# Reading a nanobody interface on a DUF1311 protein

The target is a small DUF1311 domain-containing protein from Alphaproteobacteria. The site is almost entirely helical, with charged, polar and hydrophobic side chains facing the binder, a nanobody.

Target sequence: MTRYLTLALACTLLGSVSVQGADCGEPPMAQPNVPEGSVANADQIRDARDAVLAYSQSVDKYLTCMDQRASKLMPYLTKDQQARWDEDLTAVHERRRDLQIKMNEAIRSYRRSRQS

Starting nanobody: EVQLVESGGGVVQPGGSLRLSCAASGFPVVNHIMYWYRQAAGIERELIASIKSIPKIKYVDSVKGRFTISRDNSENTMYLQMNSLRAEDTGLYYCASDNLALGPDVRPELYWGQGTLVTVSS

Computed backbone of the complex, before any changes:
Amino acid sequence: MTRYLTLALACTLLGSVSVQGADCGEPPMAQPNVPEGSVANADQIRDARDAVLAYSQSVDKYLTCMDQRASKLMPYLTKDQQARWDEDLTAVHERRRDLQIKMNEAIRSYRRSRQS
Amino acid sequence: EVQLVESGGGVVQPGGSLRLSCAASGFPVVNHIMYWYRQAAGIERELIASIKSIPKIKYVDSVKGRFTISRDNSENTMYLQMNSLRAEDTGLYYCASDNLALGPDVRPELYWGQGTLVTVSS
Repeated sequence: MTRYLTLALACTLLGSVSVQGADCGEPPMAQPNVPEGSVANADQIRDARDAVLAYSQSVDKYLTCMDQRASKLMPYLTKDQQARWDEDLTAVHERRRDLQIKMNEAIRSYRRSRQS
Repeated sequence: EVQLVESGGGVVQPGGSLRLSCAASGFPVVNHIMYWYRQAAGIERELIASIKSIPKIKYVDSVKGRFTISRDNSENTMYLQMNSLRAEDTGLYYCASDNLALGPDVRPELYWGQGTLVTVSS
């Protein structure tokens, strides 16, 4: 009984490295839905565009915070930790870029469906 | 109203140094992938360096060890320090950024500055 409680507390303490200094929170992960532009109405396109803009703003805040931490943290990271840092932030950039491309394709498809 | 304005070009002798600046407005440089290109007369533009919002920096081999890209987020400005300049570095230098705009006419093309001329001659 007592031995398992001690191990659980030790595991919790070992996971605390991620909370040093000002924390930037979790990277934005919940991407908005982008409708199929050829069958969407104007309200659906506008709502999706607004949601994509809000998502992009959350990415901007996260990346700005993470860049500010980089000057303090990078000298103390191992090469492997720096590589994981770079990979994680690259994934955030790529998700935002992919979402922007999808949204622009939906806007183009919507515009085309109204011109026929 | 995205705008990129390059400055710092000029005439320099071989072996000399120049520092180029790219002042950005309409977006924070920390949130974009920023690039330096150069164009010699009669040749297509060549990517020479890039910096992401994370500290990932890339150079083409011809400038590695001589050129250093950096940014100052508080001044919203990117820099290119060019040392040990050679005659073949002569050209029009452009800064560019990725395009994150939304709209039906938005292409995956970069935003571009107007360029700053670098001449390396004896």

The structures and binding effects here are presumably sensible estimates from structure prediction, and none has been measured. Each mutant is made from the best design so far and compared with it. Residues are numbered sequentially along each chain, without an antibody numbering scheme.

## Contacts across the three CDR loops

What does V106W do in CDR3, where the binder's valine makes a backbone hydrogen bond to target R108?

Prediction: The mutant comes out far behind, and valine stays. The nanobody can no longer be placed reliably on the target. Tryptophan offers the same backbone groups, so its bulk is the likely problem, perhaps pushing the loop out of position.

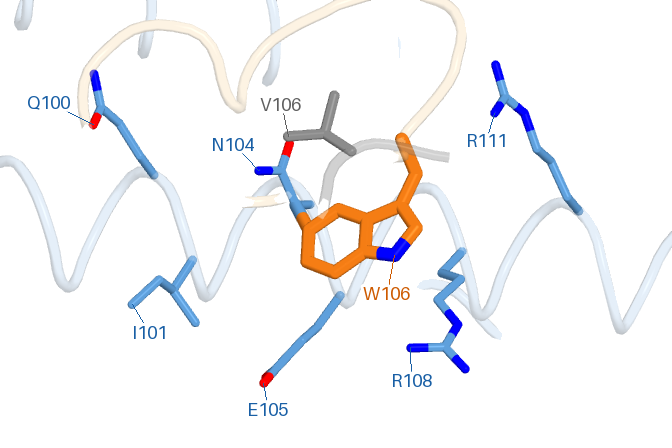
V106W near target N104, R108 and R111, with the old side chain in gray, the new one in orange and target residues in blue. These views use one predicted model apiece and draw its polar contacts as dashes; the description keeps to bonds found in a majority of the models.

In CDR2, the binder's S53 hydrogen-bonds to target H93. How does S53I fare?

Prediction: It comes out level and is not kept. Isoleucine rests against H93, and binder D98 and L100 also reach that histidine, while backbone bonds to target R96 and Q100 disappear. The gains and losses may simply cancel.

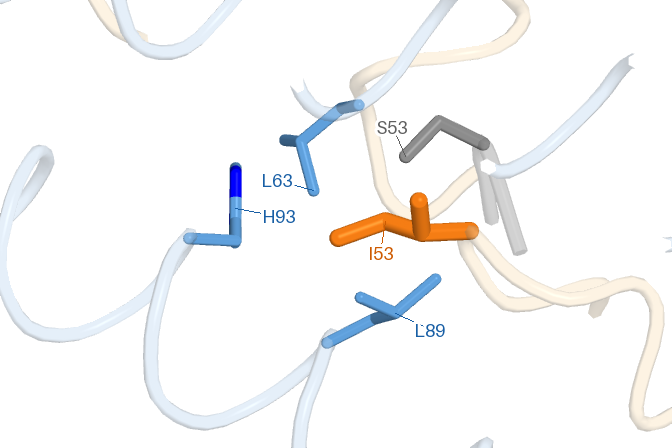
S53I beside target L63, L89 and H93.

What about L102D, at a CDR3 leucine nestled against target R49, V52, L53, Q100 and M103?

Prediction: This one falls behind, with no dependable model of the complex. Aspartate might seem a partner for R49, but much of the patch is hydrophobic. Burying a charge there probably costs favorable interactions with water as well as the leucine's packing.

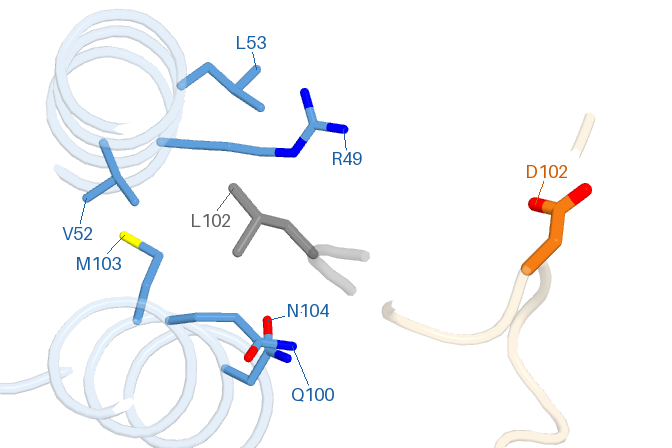
L102D laid onto the earlier design's pose, among target R49, V52, L53, Q100 and M103.

The binder's V30, in CDR1, lies against target D67. What follows from V30D?

Prediction: The mutant comes out behind, and its position on the target is uncertain. The edit would put two negative charges side by side, so repulsion is a plausible cause.

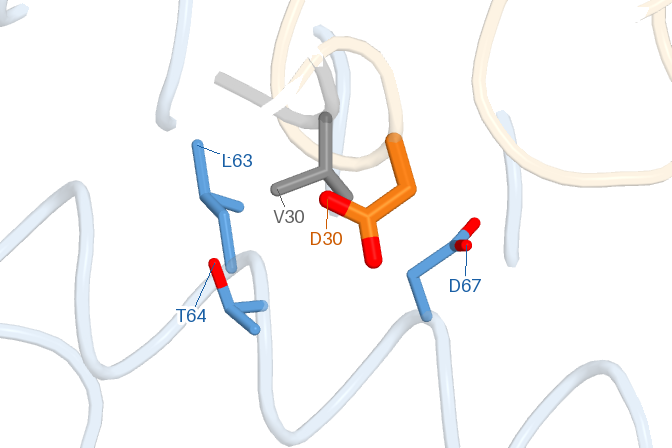
V30D next to target L63, T64 and D67.

Does the shape of a side chain matter in I54L? This CDR2 isoleucine sits against target D86 and L89.

Prediction: The two designs come out about even, so isoleucine remains. Leucine only brushes a different set of target residues: D67, A70, S71, M74 and W85. That shift suggests this part of the loop has more than one comparable way to sit.

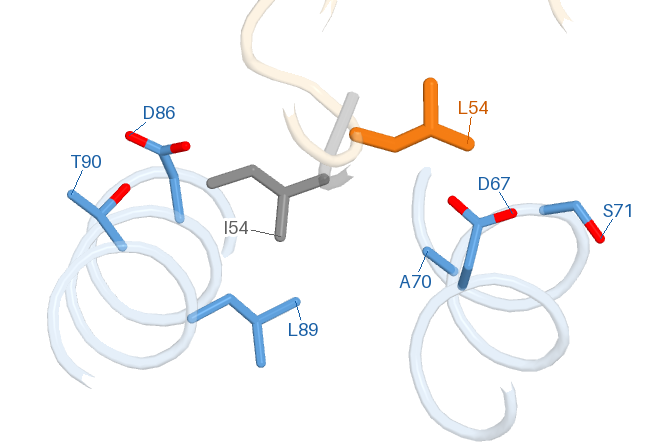
I54L with target D67, A70, S71, D86 and L89.

Back in CDR3, how does L102Y compare with the leucine that contacts target R49, V52, L53, Q100 and M103?

Prediction: Tyrosine comes out behind, and no convincing bound arrangement emerges. With both a small charged residue and a large aromatic one trailing leucine, the patch appears to prefer a medium-sized aliphatic side chain.

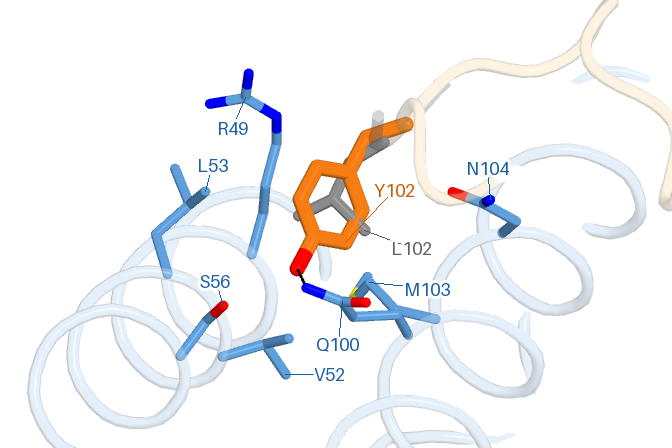
L102Y among target R49, V52, L53, S56, Q100 and M103.

## The middle of CDR3 and a CDR2 serine

The binder's P104 rests on target I107 and R111. What happens with P104E?

Prediction: It finishes level, and proline stays. Glutamate merely grazes target N104, and the binder loses its D105 salt bridge to R111 and backbone bonds to target Q100. New hydrogen bonds from binder N31 to target D60, and from binder D98 to target H93 and R97, may compensate.

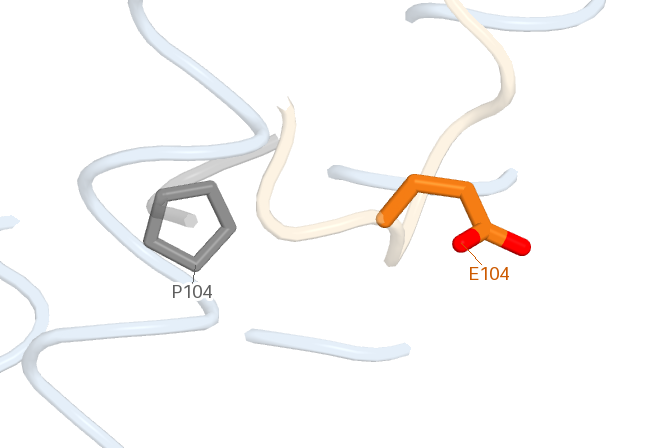
P104E with the old binder laid onto the new pose and no target residue close enough to be drawn.

What if S53R replaces the binder's serine, the hydrogen-bond partner of target H93, with a long, charged side chain?

Prediction: The result is a tie, and serine is retained. Arginine leans on target L89, and CDR1 gains contacts with target D60 and H93, but hydrogen bonds to target D67, R96 and Q100 are lost. Given the isoleucine result, this position seems to accept quite different chemistry.

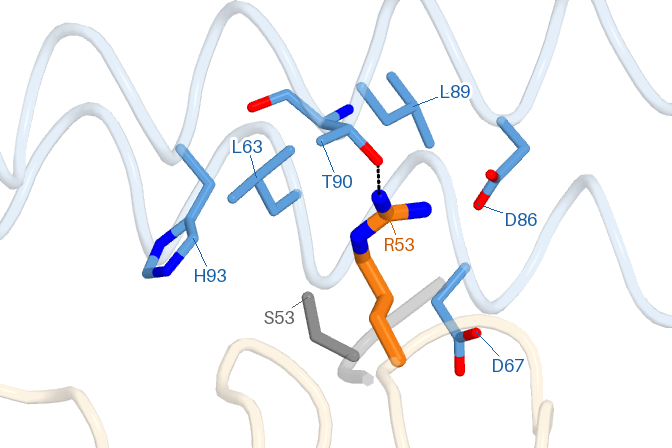
S53R near target D67, D86, L89 and H93.

In CDR3, A101 bonds through its backbone to target Q100 and N104. Where does A101I land?

Prediction: It lands behind the best design so far, without a trustworthy placement on the target. A bulkier side chain that branches close to the backbone may prevent the loop from lying against the helix.

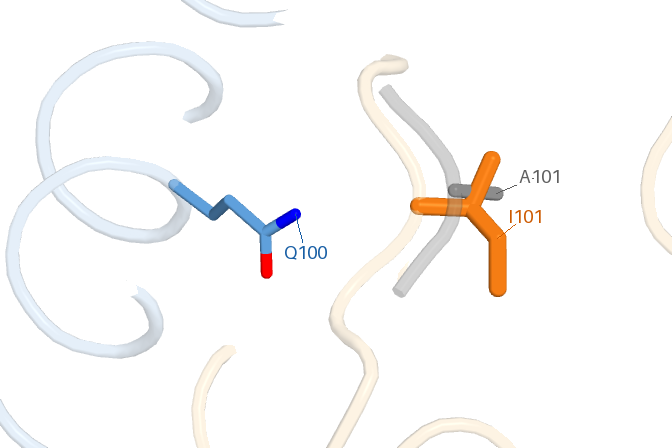
A101I beside target Q100.

How does the uncharged P104Q do in place of the binder's proline, which touches target I107 and R111?

Prediction: It comes out even and is set aside. Glutamine only skims target N104 and R108. The binder's backbone gains bonds to target R111 and R97 while losing bonds to target Q100 and R108. As with glutamate, the loop seems to rearrange at little net cost.

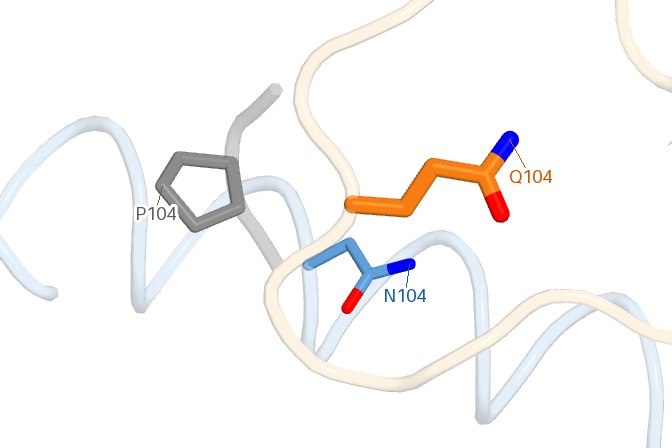
P104Q near target N104, with the old binder laid onto the new pose.

Next door, the binder's D105 forms a salt bridge with target R111. What does D105F bring?

Prediction: Phenylalanine puts the mutant behind and leaves the bound arrangement in doubt. Losing the charge pair may contribute, but P104E lost it too and stayed level. A large hydrophobic ring may itself be a poor fit at this point in the loop.

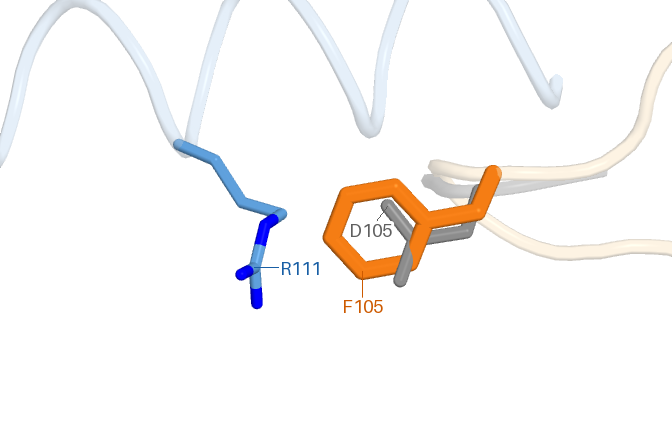
D105F beside target R111.

## CDR1 and CDR2 against the helices

In CDR1, N31 lies against target D60, hydrogen-bonds to target D60 and T64, and makes a backbone bond to target R96. What is the effect of N31T?

Prediction: The mutant comes out ahead and becomes the best design so far. Threonine keeps the bonds to D60 and R96, fits against target D60, L63 and T64, and adds a backbone bond to target H93. Nearby, binder P28 meets D60 and binder H32 engages R96, although CDR3 loses backbone bonds to target Q100. The compact threonine, with both a hydroxyl and a methyl group, probably lets CDR1 settle more snugly.

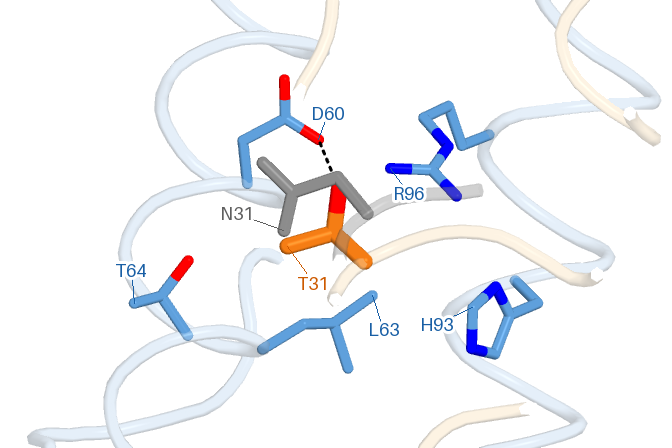
N31T among target D60, L63, T64, H93 and R96.

With N31T in place, what does P55I do to a CDR2 proline that has only glancing contact with target D67?

Prediction: It comes out far ahead and is carried forward. Isoleucine packs against target M74, Q82 and W85, while its neighbor I54 gives up the contacts it had with M74 and W85 in the N31T design. Binder K52 and K56 gain contacts with target H93 and D86, respectively. Methionine and tryptophan offer a greasy surface that likely suits isoleucine, and removing proline may also free the backbone to reach it.

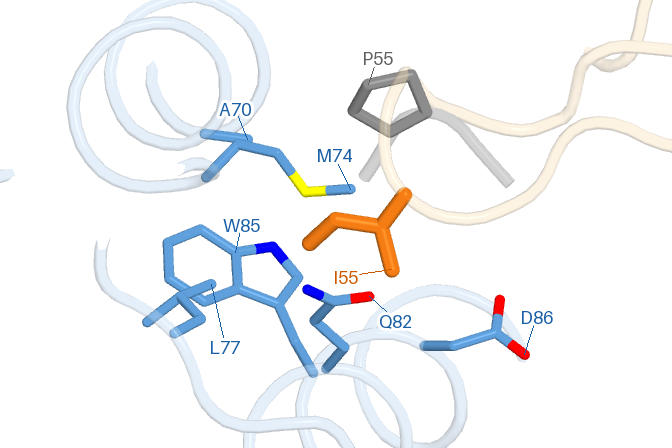
P55I near target M74, Q82, W85 and D86, with the old binder laid onto the new pose.

The binder's K56 now lies against target D86. How does K56G, which removes the side chain, compare?

Prediction: Glycine comes out ahead and joins N31T and P55I. It hardly reaches D86, but binder K52 gains packing with target L89, and hydrogen bonds form from binder S53 to target D67 and from binder H32 to target R96. Meanwhile, binder T31 loses its bond to target D60 and its packing with target L63 and T64. The contacts alone give no clear explanation, though glycine's flexibility may ease the turn after I55.

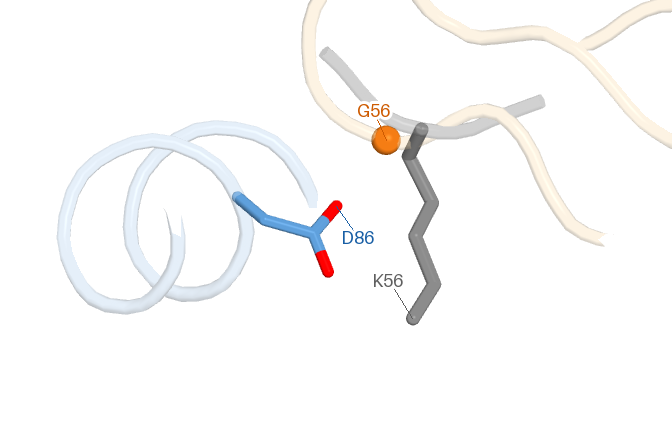
K56G beside target D86.

## Around target R96 and R97

Late in CDR3, E109 makes only faint contact with target R97. What changes with E109L?

Prediction: The mutant runs level with the best design so far and is not adopted. L109 bonds to R97 through its backbone, which requires no particular side chain. Binder D98 and N99 also gain interactions with R97, but binder H32 lets go of target R96, and binder K58 loses its salt bridge to target D86. This looks like an even trade between the loops.

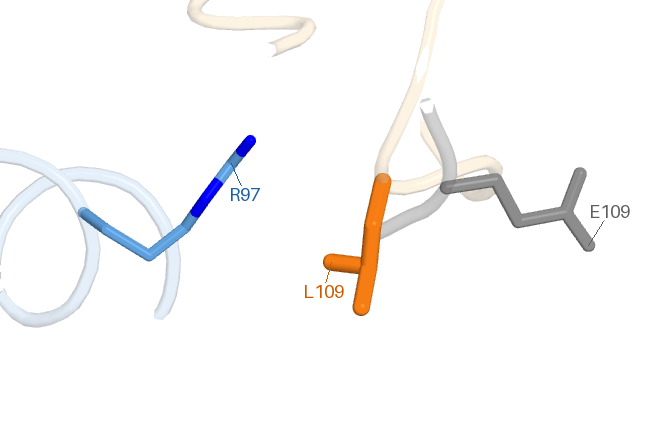
E109L beside target R97.

The binder's H32 both rests on target R96 and hydrogen-bonds to it. What comes of H32R?

Prediction: Neither design comes out ahead, so histidine stays. The new arginine puts a positive charge close to that of R96, which should be unfavorable. Shifts in CDR3, including backbone bonds from binder N99 and A101 to target Q100, may offset it.

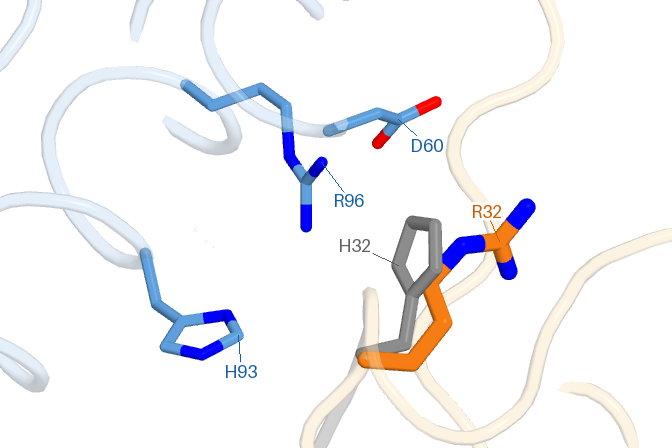
H32R near target D60, H93 and R96.

## The whole interface

The best design overall carries N31T, P55I and K56G. It comes out far ahead of the start in the prediction, and its interface is modelled with confidence.

Final nanobody: EVQLVESGGGVVQPGGSLRLSCAASGFPVVTHIMYWYRQAAGIERELIASIKSIIGIKYVDSVKGRFTISRDNSENTMYLQMNSLRAEDTGLYYCASDNLALGPDVRPELYWGQGTLVTVSS

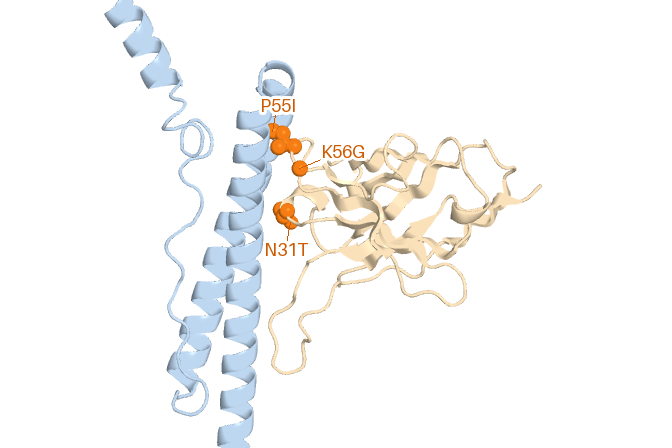
The whole final complex, with the target in pale blue, the binder in pale orange and the side chains that differ from the start as orange spheres.

In CDR2, the predictions favor a hydrophobic isoleucine at position 55, covering target M74 and W85, followed by glycine at 56. Charge pairs surround that patch: binder K52 and K58 meet target D86, and the binder's framework R71 meets target D67. In CDR1, they favor a compact threonine at 31 and an uncharged valine at 30.

In CDR3, the predictions favor leucine at 102 against target V52, L53 and M103, and aspartate at 105 opposite target R111. Modest side chains appear to suit binder positions 101 and 106, whose backbones bond to target N104 and R108. Binder positions 32, 53, 54, 104 and 109 tolerate the edits tried without benefiting from them. For predicted binding, the things to avoid are a negative charge at binder position 30 or 102, an aromatic ring at 102, 105 or 106, and branched bulk at 101.